Engineer: An arginine projects from a helix in the middle of this site on RecF, the DNA replication and repair protein of Pseudoalteromonas atlantica.

The target is: MKLDSVQIRNLRNLQHVTFKPSHGVNFILGINGSGKSSILEAIHYLGFGRSFRTSKHKNVIQNEQESFTVFCECLEDSTTQRLGLSRSINDTVSVSINGIKGNKVSDLVSLLPVQIFTPQSSDILLGAPKLRRKYIDWCLFHVEHSFLTCSNAYSRLLKHNNALCRKQQVGYANPQRVYWTDLLAQYGSELTEFRNAMMTRLIPLITSNLAQFLPEFCVEISYYRGWEKGLELNEALTKSADRDYKNGYISVGPHKADVRFKISGKPAQEVLSRGQLRMLVAALQLATTQCLMSYTQKTCIFLLDDVGAELDAAKREVFIDRLLESNTQLFVTAIEEHQLEFIDKYQNKKMFHVEHGQVREES

The starting nanobody is: EVQLVESGGGLVQPGRSLTLSCAASGFTFSEYDYSWYRQAPGKQRELVAMIYGGSTLYADSVKGRFTISRDNAKNSIYLQMNSLRPEDTALYYCAAETIDWFSGTESTDYWGQGTQVTVSS

Structure prediction before any mutation:
């Protein structure tokens, strides 16, 4: 789906904002503190149910307000969808789909595939394996209808099995332990099969994108499933059981998985400069956008925050061009118009100016 | 304030049935997954059943006899317990949690006070 209109109420400095984006590329100009990143945050909230800027929902609500609200109208195959999300200080979330309330956040976010590229996006490479697992799992969520159910079952079973380990650590054994561990292995193996299949789809796309973005490097991409090669997961759980009981947690499984990027046998993050790492991240996010389009024909909404600080002019243009080739709706923020000198070549575009939390379309 | 309130426990004879209810308030009901736990005297708390999305999981000891369900309109979770046995005697707890995958909602466990089920002749 592509956004036809956006309404934002009481989100940071955005008291009441309405605008109608282009289905192509939307450039959002403003100085720091004007509200340009808050517009991206509103759209991000529709696609993730959370902010990319803060984990604390109260920081997103405008001062002296009880809640914020984001509404949109979307077009998909001649059908208009009306989507809304509201979140209050007391952490009450309300989701509306075509005027019907009581929906899960997951129902909303499944309708709007959103990706974001920010100054912090290099954390996918520099940060903990959880961020690389979320990268794969974002694509699985939108491509594989059974993935969310499997992932949730594994997480609940993992929590339960960790609790059993902590009780064993203090000498209390549960007679159904083997049953619960076998269920953990069953769902963990299924989750791993989803991720292996997704990596098989993603690696060729990432490699192709890297030939354009980092042609001077050969990046080796591998998936570590979270346990010893050559064992079934139930065998690995049995092998680690004494250690896990002693330590009070399950130490093997897909919750320990990682995606590894190497250049000449070394981690890519130890070889690449900061600018080259950003190009690797761009190649990764372009690959998930391409995968989404290829398998679901869904349009990705792509948010580029502070593009002038993250990419030089030539690389900004190449990245935007490749995203548009994947039928992506783009929202790009910048401080100054000269950072976007290449924009005249795009026919399907709009320019917006943001000042003091107000949005004006340039005619 | 977050509350989970269990009801429907009592004294029953073996082979009979009970339905436990858990009324939820103070949070967005549809954003949580739900479980029933039980604790017999002198034993540790054990998982009985889970409901997550449209799917369910059961402990081996209750599979085929117990059914978990939810009613989003009434913000309630149920445990239908059929063919009750003396071994099912326990304090039964309702629990709620979110799984922080995409939502960004903090994962928290909420527990009820429990409702007593006693199965004896």
């Amino acid at each position: 789906m592509k956004l036809d209109s956006v309404q934002i109420r009481n989100l940071r400095n955005l008291q009441h904002v309405t605008f109608k984006p282009s289905h192509g590329v939307n450039f959002i100009l403003g100085i720091n503190g004007s509200g340009k990143s808050s517009i991206l945050e509103a759209i991000h909230y529709l696609g993730f149910g959370r902010s990319f800027r803060t984990s604390k929902h109260k920081n997103v609500i405008q001062n002296e307000q009880e809640s914020f609200t984001v509404f949109c109208e979307c077009l998909e195959d001649s059908t208009t969808q009306r989507l809304g999300l509201s979140r209050s200080i007391n952490d009450t979330v309300s989701v509306s789909i075509n005027g019907i309330k009581g929906n899960k956040v997951s129902d909303l976010v499944s309708l709007l595939p959103v990706q974001i590229f920010t100054p912090q996006s290099s954390d996918i490479l520099l940060g903990a394996p959880k961020l690389r697992r979320k990268y794969i799992d974002w694509c699985l969520f939108h491509v594989e209808h059974s993935f969310l159910t499997c992932s949730n079952a594994y997480s609940r079973l993992l929590k339960h099995n960790n609790a059993l380990c902590r009780k064993q650590q203090v000498g209390y054994a549960n007679p159904q332990r083997v049953y619960w561990t076998d269920l953990l292995a069953q769902y963990g193996s299924e989750l791993t099969e989803f991720r292996n299949a997704m990596m098989t789809r993603l690696i060729p796309l990432i490699t192709s994108n890297l030939a354009q973005f980092l042609p001077e490097f050969c990046v080796e991409i591998s998936y570590y499933r979270g346990w010893e090669k050559g064992l079934e997961l139930n065998e690995a759980l049995t092998k680690s059981a004494d250690r896990d009981y002693k330590n009070g947690y399950i130490s093997v499984g897909p919750h320990k998985a990682d995606v590894r990027f190497k250049i000449s046998g070394k981690p890519a993050q130890e070889v690449l400069s900061r600018g080259q790492l950003r190009m690797l991240v761009a190649a990764l996010q372009l690959a998930t956008t391409q995968c989404l389009m290829s398998y679901t024909q869904k349009t990705c909404i792509f948010l580029l925050d502070d593009v002038g600080a993250e990419l030089d002019a030539a690389k900004r243009e190449v990245f935007i061009d490749r995203l548009l080739e994947s039928n992506t709706q783009l929202f790009v923020t910048a401080i100054e118009e000269h950072q976007l000198e290449f924009i005249d070549k795009y026919q399907n575009k709009k320019m917006f100016h943001v000042e003091h939390g107000q949005v004006r379309e340039e005619s | 304030e977050v509350q989970l309130v269990e009801s429907g426990g009592g004294l029953v004879q073996p082979g009979r049935s009970l339905t436990l209810s858990c009324a939820a308030s103070g949070f967005t009901f549809s954003e949580y997954d739900y479980s029933w736990y039980r604790q017999a005297p002198g034993k540790q708390r054990e998982l009985v059943a889970m409901i997550y999305g449209g799917s369910t999981l059961y402990a081996d000891s209750v599979k085929g006899r117990f059914t978990i369900s939810r009613d989003n309109a009434k913000n309630s979770i149920y445990l239908q317990m059929n063919s009750l046995r003396p071994e099912d005697t326990a304090l039964y707890y309702c629990a709620a949690e979110t799984i922080d995958w995409f939502s960004g909602t903090e994962s928290t466990d909420y527990w009820g006070q429990g409702t007593q089920v006693t199965v004896s002749s």

Analyst: That is target R156, numbering sequentially along each chain, and binder D33, S35, M50, Y52, E97 and I99 surround it. Every structure and binding effect here is computed, not measured.

Engineer: What do S30N and M50L, or S30→N and M50→L, do to the binder's affinity?

Analyst: Nothing meaningful; predicted affinity holds steady, so the start remains the reference, our best design so far. N30 in CDR1 gains a hydrogen bond to the target's G102 backbone, and L50 in CDR2 rests against target R156 as methionine does. The pose shifts, trading contacts elsewhere.

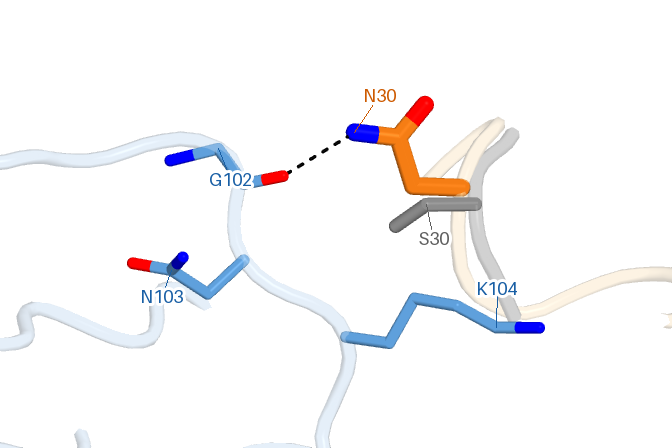
S30→N beside target G102, N103 and K104, with the old side chain gray, the new one orange and target residues blue. Dashes in these pictures mark polar contacts in a single prediction; the description keeps to bonds found in a majority of the models.

Engineer: Would a mutant with I99→V, D100→N and S107→D outcompete the reference?

Analyst: Plausibly not; they look evenly matched in the predictions. In CDR3, N100 gains a hydrogen bond to target S155, but the shorter V99 gives up close packing against target N152, S155 and R156. D107 only grazes the target.

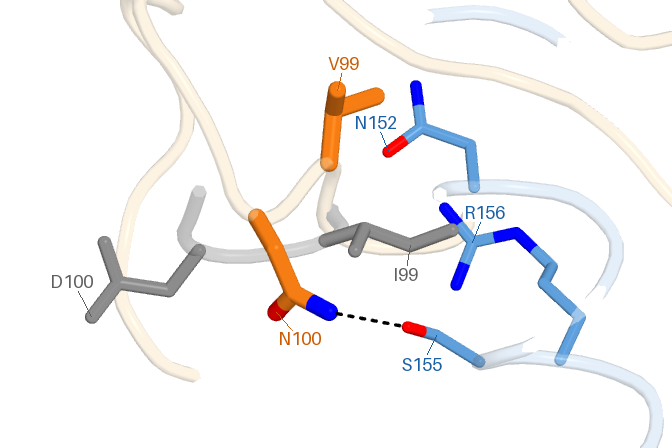
I99→V and D100→N with target N152, S155 and R156.

Engineer: How do I99→V, T105→V and T108→Y look for binding?

Analyst: Poor; predicted binding deteriorates. Of these CDR3 residues, only I99 is well packed against the target beforehand. The mutant cannot be placed reliably, so contacts don't identify the cause.

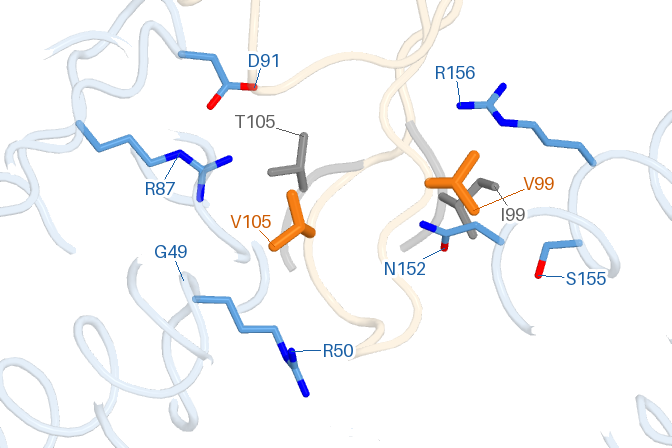
I99→V and T105→V with target R87, D91, N152 and R156.

Engineer: Classify binding after T28→L, A59→Y and F102→W as increased, decreased or unchanged.

Analyst: Unchanged, as modelled. L28 swaps a hydrogen bond to the target's V93 backbone for packing, and the larger Y59 lies against target Q176, Y179 and W180. W102 keeps target F48 and W138 but leaves F141. The added bulk brings no apparent net benefit.

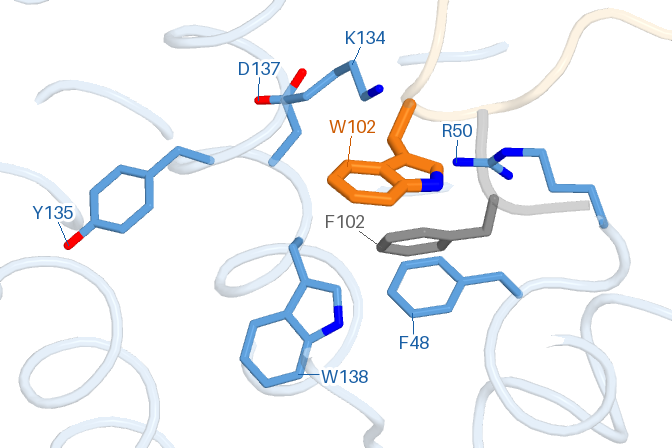
F102→W near target F48, R50, K134 and W138, with the old binder overlaid on the new pose.

Engineer: Would it bind better or worse after S30→N, M50→L and T105→R?

Analyst: Slightly better, by prediction, and this becomes the reference. T105 only brushes target R87, whereas R105 forms a salt bridge with target D91 despite that nearby arginine. The other two mutations repeat their earlier contacts and are neutral as a pair, so R105 seems to tip the balance.

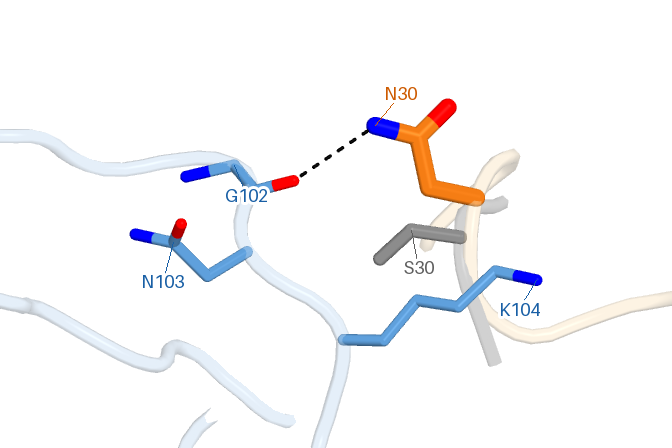
S30→N with target G102, N103 and K104.

Engineer: What do W101→F, F102→W and R105→T do to affinity?

Analyst: Predicted affinity holds steady, and the reference stays. Position 101 loses its packing against target D137, F141, F147 and L148, and T105 loses the salt bridge, while W102 retains target W138 and F141. The contacts don't explain why this costs so little.

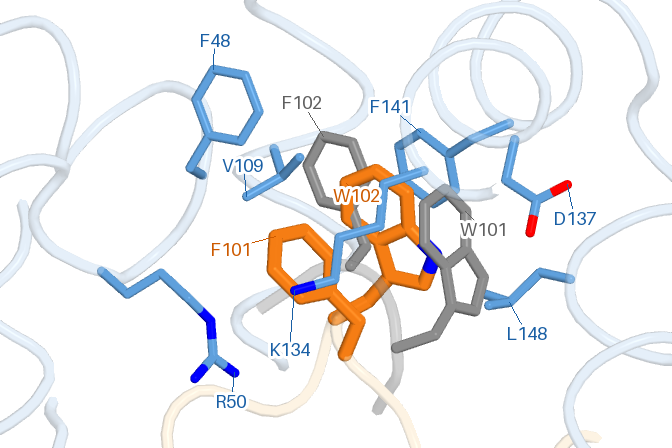
W101→F and F102→W with target F48, D137, F141 and L148.

Engineer: Would W101→F alone outcompete the reference?

Analyst: No, it is predicted to lose, and no dependable pose emerges. The smaller ring probably covers the largely hydrophobic patch around target F141 less well, a loss the previous mutant's other mutations apparently offset.

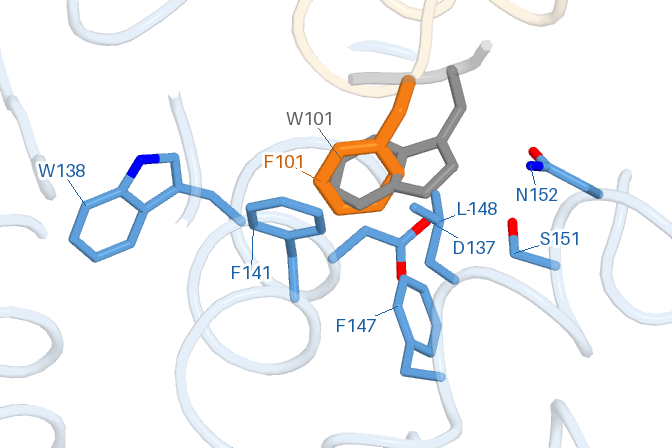
W101→F with target D137, F141, F147 and L148.

Engineer: How does E31→I look for binding?

Analyst: Poor; computed binding deteriorates. E31 in CDR1 lies against target K104 and V105 and hydrogen-bonds to the latter's backbone. An isoleucine side chain cannot make that bond, which may matter, though the mutant's placement is uncertain.

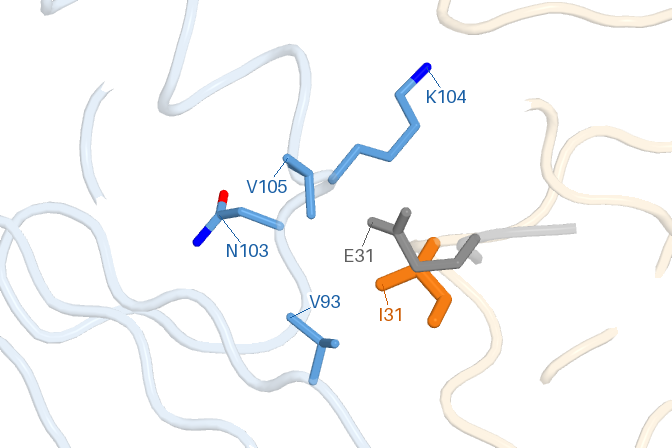
E31→I with target V93, N103, K104 and V105.

Engineer: Is binding increased, decreased or unchanged by E106→T?

Analyst: Greatly increased, in the prediction, making this the reference. E106 in CDR3 has no stable partner, while T106 nestles against target S155. A compact, neutral side chain may fit this helix better. The pose also shifts, with framework E46 and S61 gaining hydrogen bonds to target Q176 as CDR1 loses some of its own.

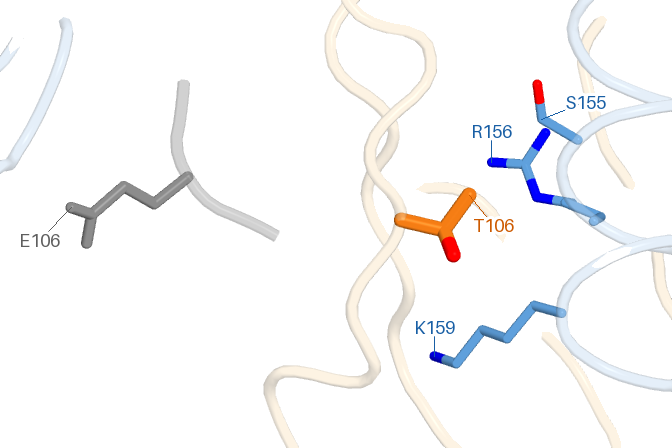
E106→T near target S155, R156 and K159, with the old binder overlaid on the new pose.

Engineer: Would it bind better or worse after E31→S, L50→E and T98→D?

Analyst: Far worse, the predictions suggest, with no trustworthy pose. In the reference, E31 touches target G102, while L50 leans on target R156 and T98 skims it. Burying new acids may be costly even beside arginine, but no mutation is isolated.

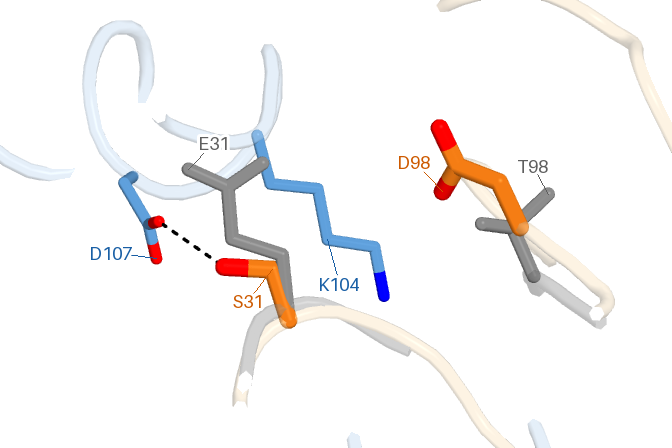
E31→S and T98→D with target K104 and D107, with the old binder overlaid on the new pose.

Engineer: What do W101→F, F102→W and R105→E do to affinity?

Analyst: They lower predicted affinity. Both rings still find hydrophobic partners, and the hydrogen bond to the target's F48 backbone passes from binder position 101 to 102. Position 105, previously unengaged, gains a salt bridge with target K130. Losses elsewhere, including binder L57 against target Y187, may outweigh that.

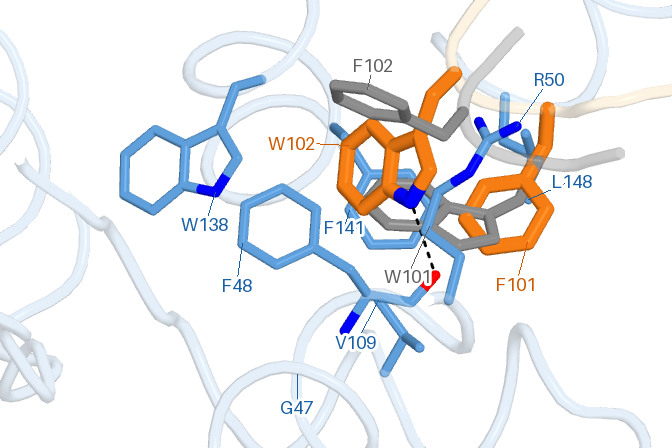
W101→F and F102→W with target F48, V109, W138 and F141.

Engineer: Would a mutant with S103→T and R105→E outcompete the reference?

Analyst: Plausibly not; they are modelled as evenly matched. T103 sits more snugly against target K134 than serine does, while position 105 finds no lasting partner with either charge.

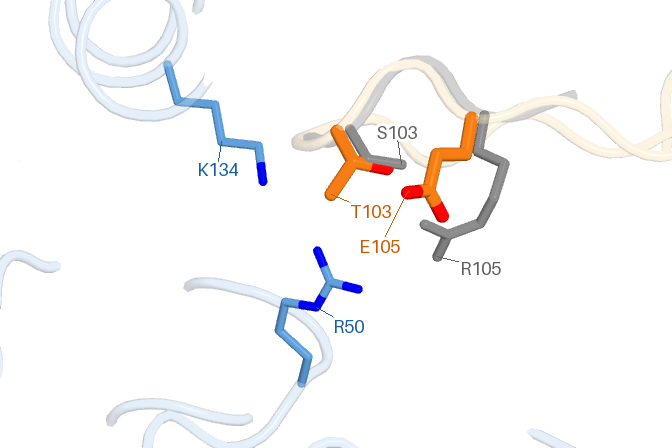
S103→T and R105→E with target R50 and K134.

Engineer: How do L50→E, L57→W and S107→H look for binding?

Analyst: Very poor; predicted binding deteriorates sharply, and the pose is unresolved. Beforehand, L50 meets target R156, L57 meets target L157 and Y187, and S107 grazes target K159. Both mutants containing E50 fare badly, which casts suspicion on it without isolating it.

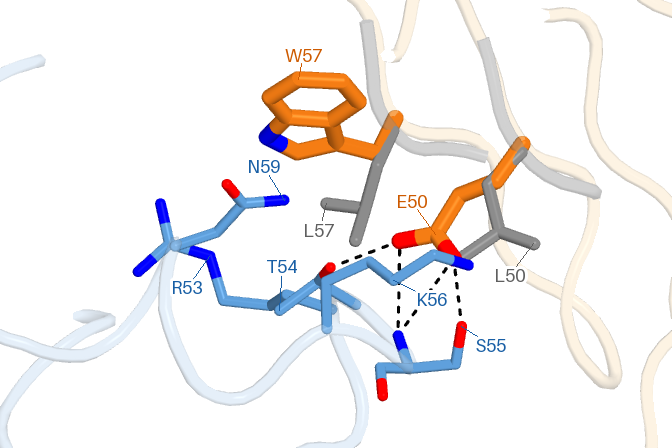
L50→E and L57→W with target R53, T54, S55 and K56, with the old binder overlaid on the new pose.

Engineer: Classify the effect of L50→F, F102→Y and R105→E on binding.

Analyst: Increased, as computed, and all three enter the reference. Y102 keeps the contacts with target F48, R50 and K134, and E105 only brushes target K130. F50 stays against target R156, where an aromatic face could favor the flat, positive guanidinium group, though its contribution isn't isolated.

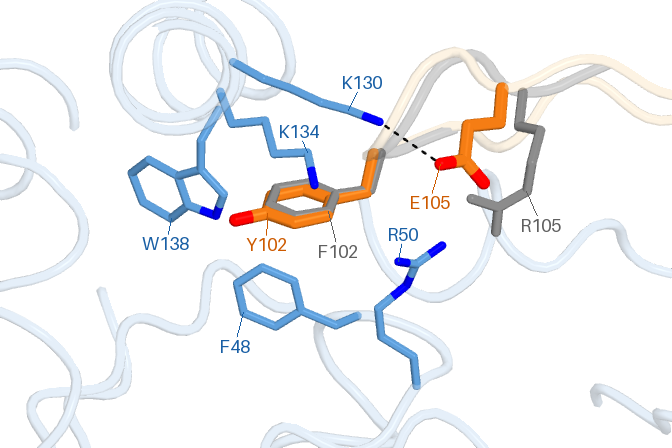
F102→Y and R105→E with target F48, R50, K130 and K134.

Engineer: Would it bind better or worse after Y102→F?

Analyst: Neither, it is expected to be similar, so Y102 stays. Either ring lies against target F48 and K134. The hydroxyl seems dispensable, pointing to the other two mutations for the preceding gain.

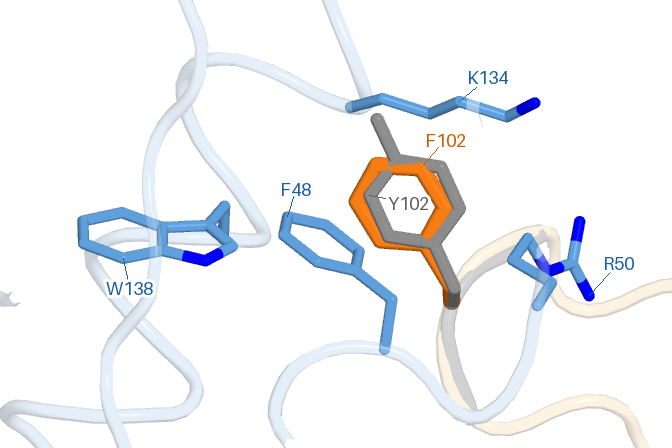
Y102→F with target F48, R50, K134 and W138.

Engineer: What does E97→D do to affinity?

Analyst: It lowers predicted affinity greatly. Yet D97 in CDR3 keeps the salt bridge with target R156 and adds one with target K159, so its own contacts don't explain this. The shorter side chain may disturb its surroundings: binder Y37 loses its hydrogen bond to target R156, and binder D33 its salt bridge with target K104.

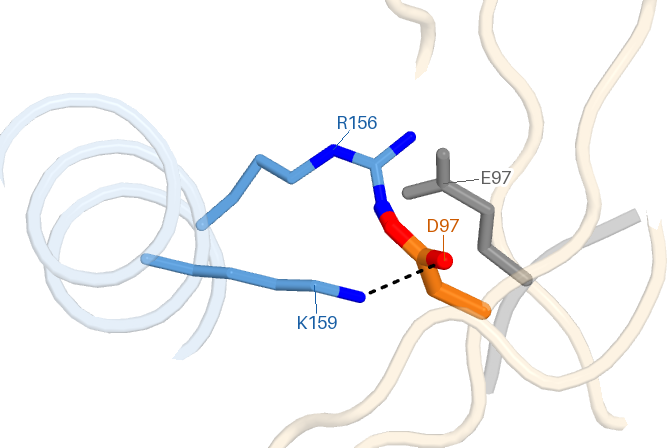
E97→D with target R156 and K159.

Engineer: Would a mutant with T106→V and T108→M outcompete the reference?

Analyst: Yes, by prediction it plausibly would, and it becomes the reference. V106 extends the packing from target S155 to R156 and K159, and its backbone hydrogen-bonds to that lysine. M108 replaces threonine's hydrogen bond to target K159 with packing. Together they probably suit the hydrocarbon stems of these basic residues.

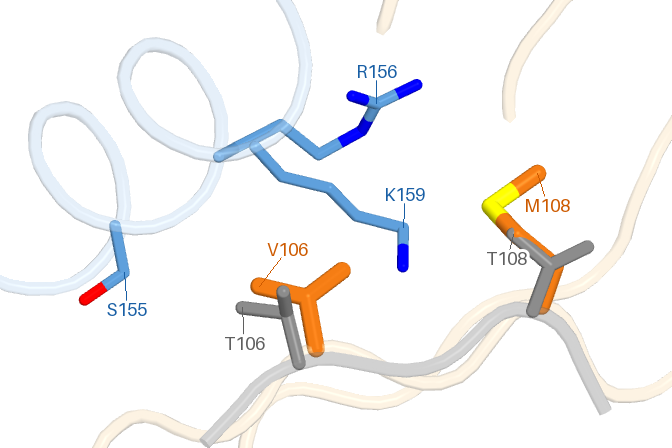
T106→V and T108→M with target S155, R156 and K159.

Engineer: How does F50→Y look for binding?

Analyst: Unremarkable, with predicted binding unchanged, so F50 stays. Both rings rest on target R156, and the hydroxyl appears to add little.

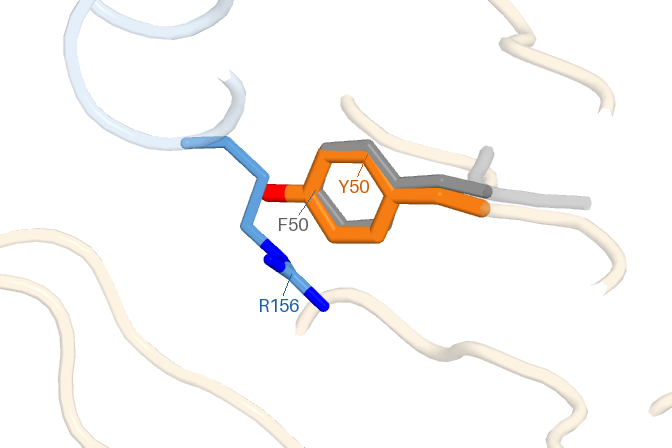
F50→Y with target R156.

Engineer: Is binding increased, decreased or unchanged by T28→V?

Analyst: Unchanged, as modelled. V28 in CDR1 turns a glancing contact with target G102 into closer packing, without displacing the reference.

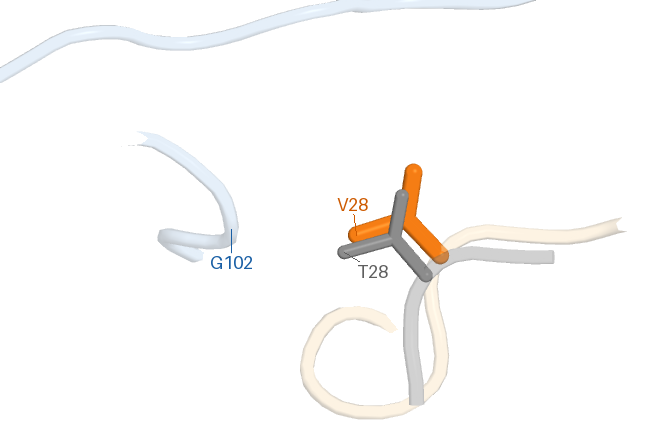
T28→V with target G102.

Engineer: Which design is best overall?

Analyst: The one carrying S30→N, M50→F, F102→Y, T105→E, E106→V and T108→M. It is predicted to bind far better than the start, with a confidently modelled interface.

Its sequence is: EVQLVESGGGLVQPGRSLTLSCAASGFTFNEYDYSWYRQAPGKQRELVAFIYGGSTLYADSVKGRFTISRDNAKNSIYLQMNSLRPEDTALYYCAAETIDWYSGEVSMDYWGQGTQVTVSS

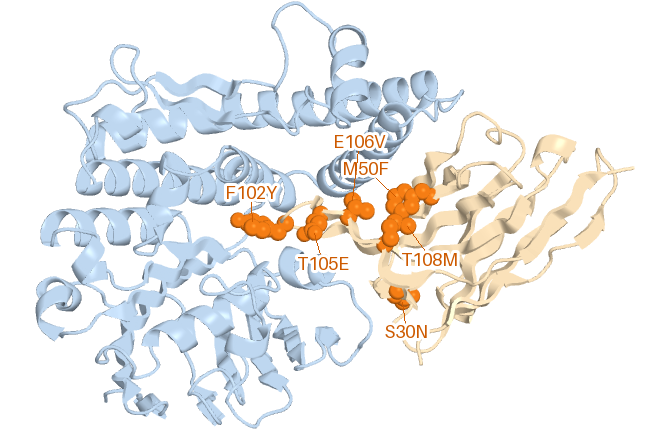
The final complex, with the target pale blue, the binder pale orange and side chains that differ from the start as orange spheres.

Engineer: What does this target want from a binder?

Analyst: The predictions favor enclosing target R156 with glutamate at binder position 97, an aromatic ring at 50 and a hydrogen bond from Y37. Beside it, they favor a compact, uncharged residue at 106, best as valine paired with M108 against target K159.

Binder W101 covers the hydrophobic patch at target F48, V109 and F141, with phenylalanine or tyrosine alongside at 102. Binder L47 and L57 supply nonpolar packing against target W180 and Y187, while polar framework residues hydrogen-bond to target Q176. Binder positions 28 and 105 look fairly tolerant.

The predictions argue against shortening E97, shrinking W101 on its own or putting isoleucine at 31, and, less certainly, against an acid at 50, however inviting the target's arginine looks.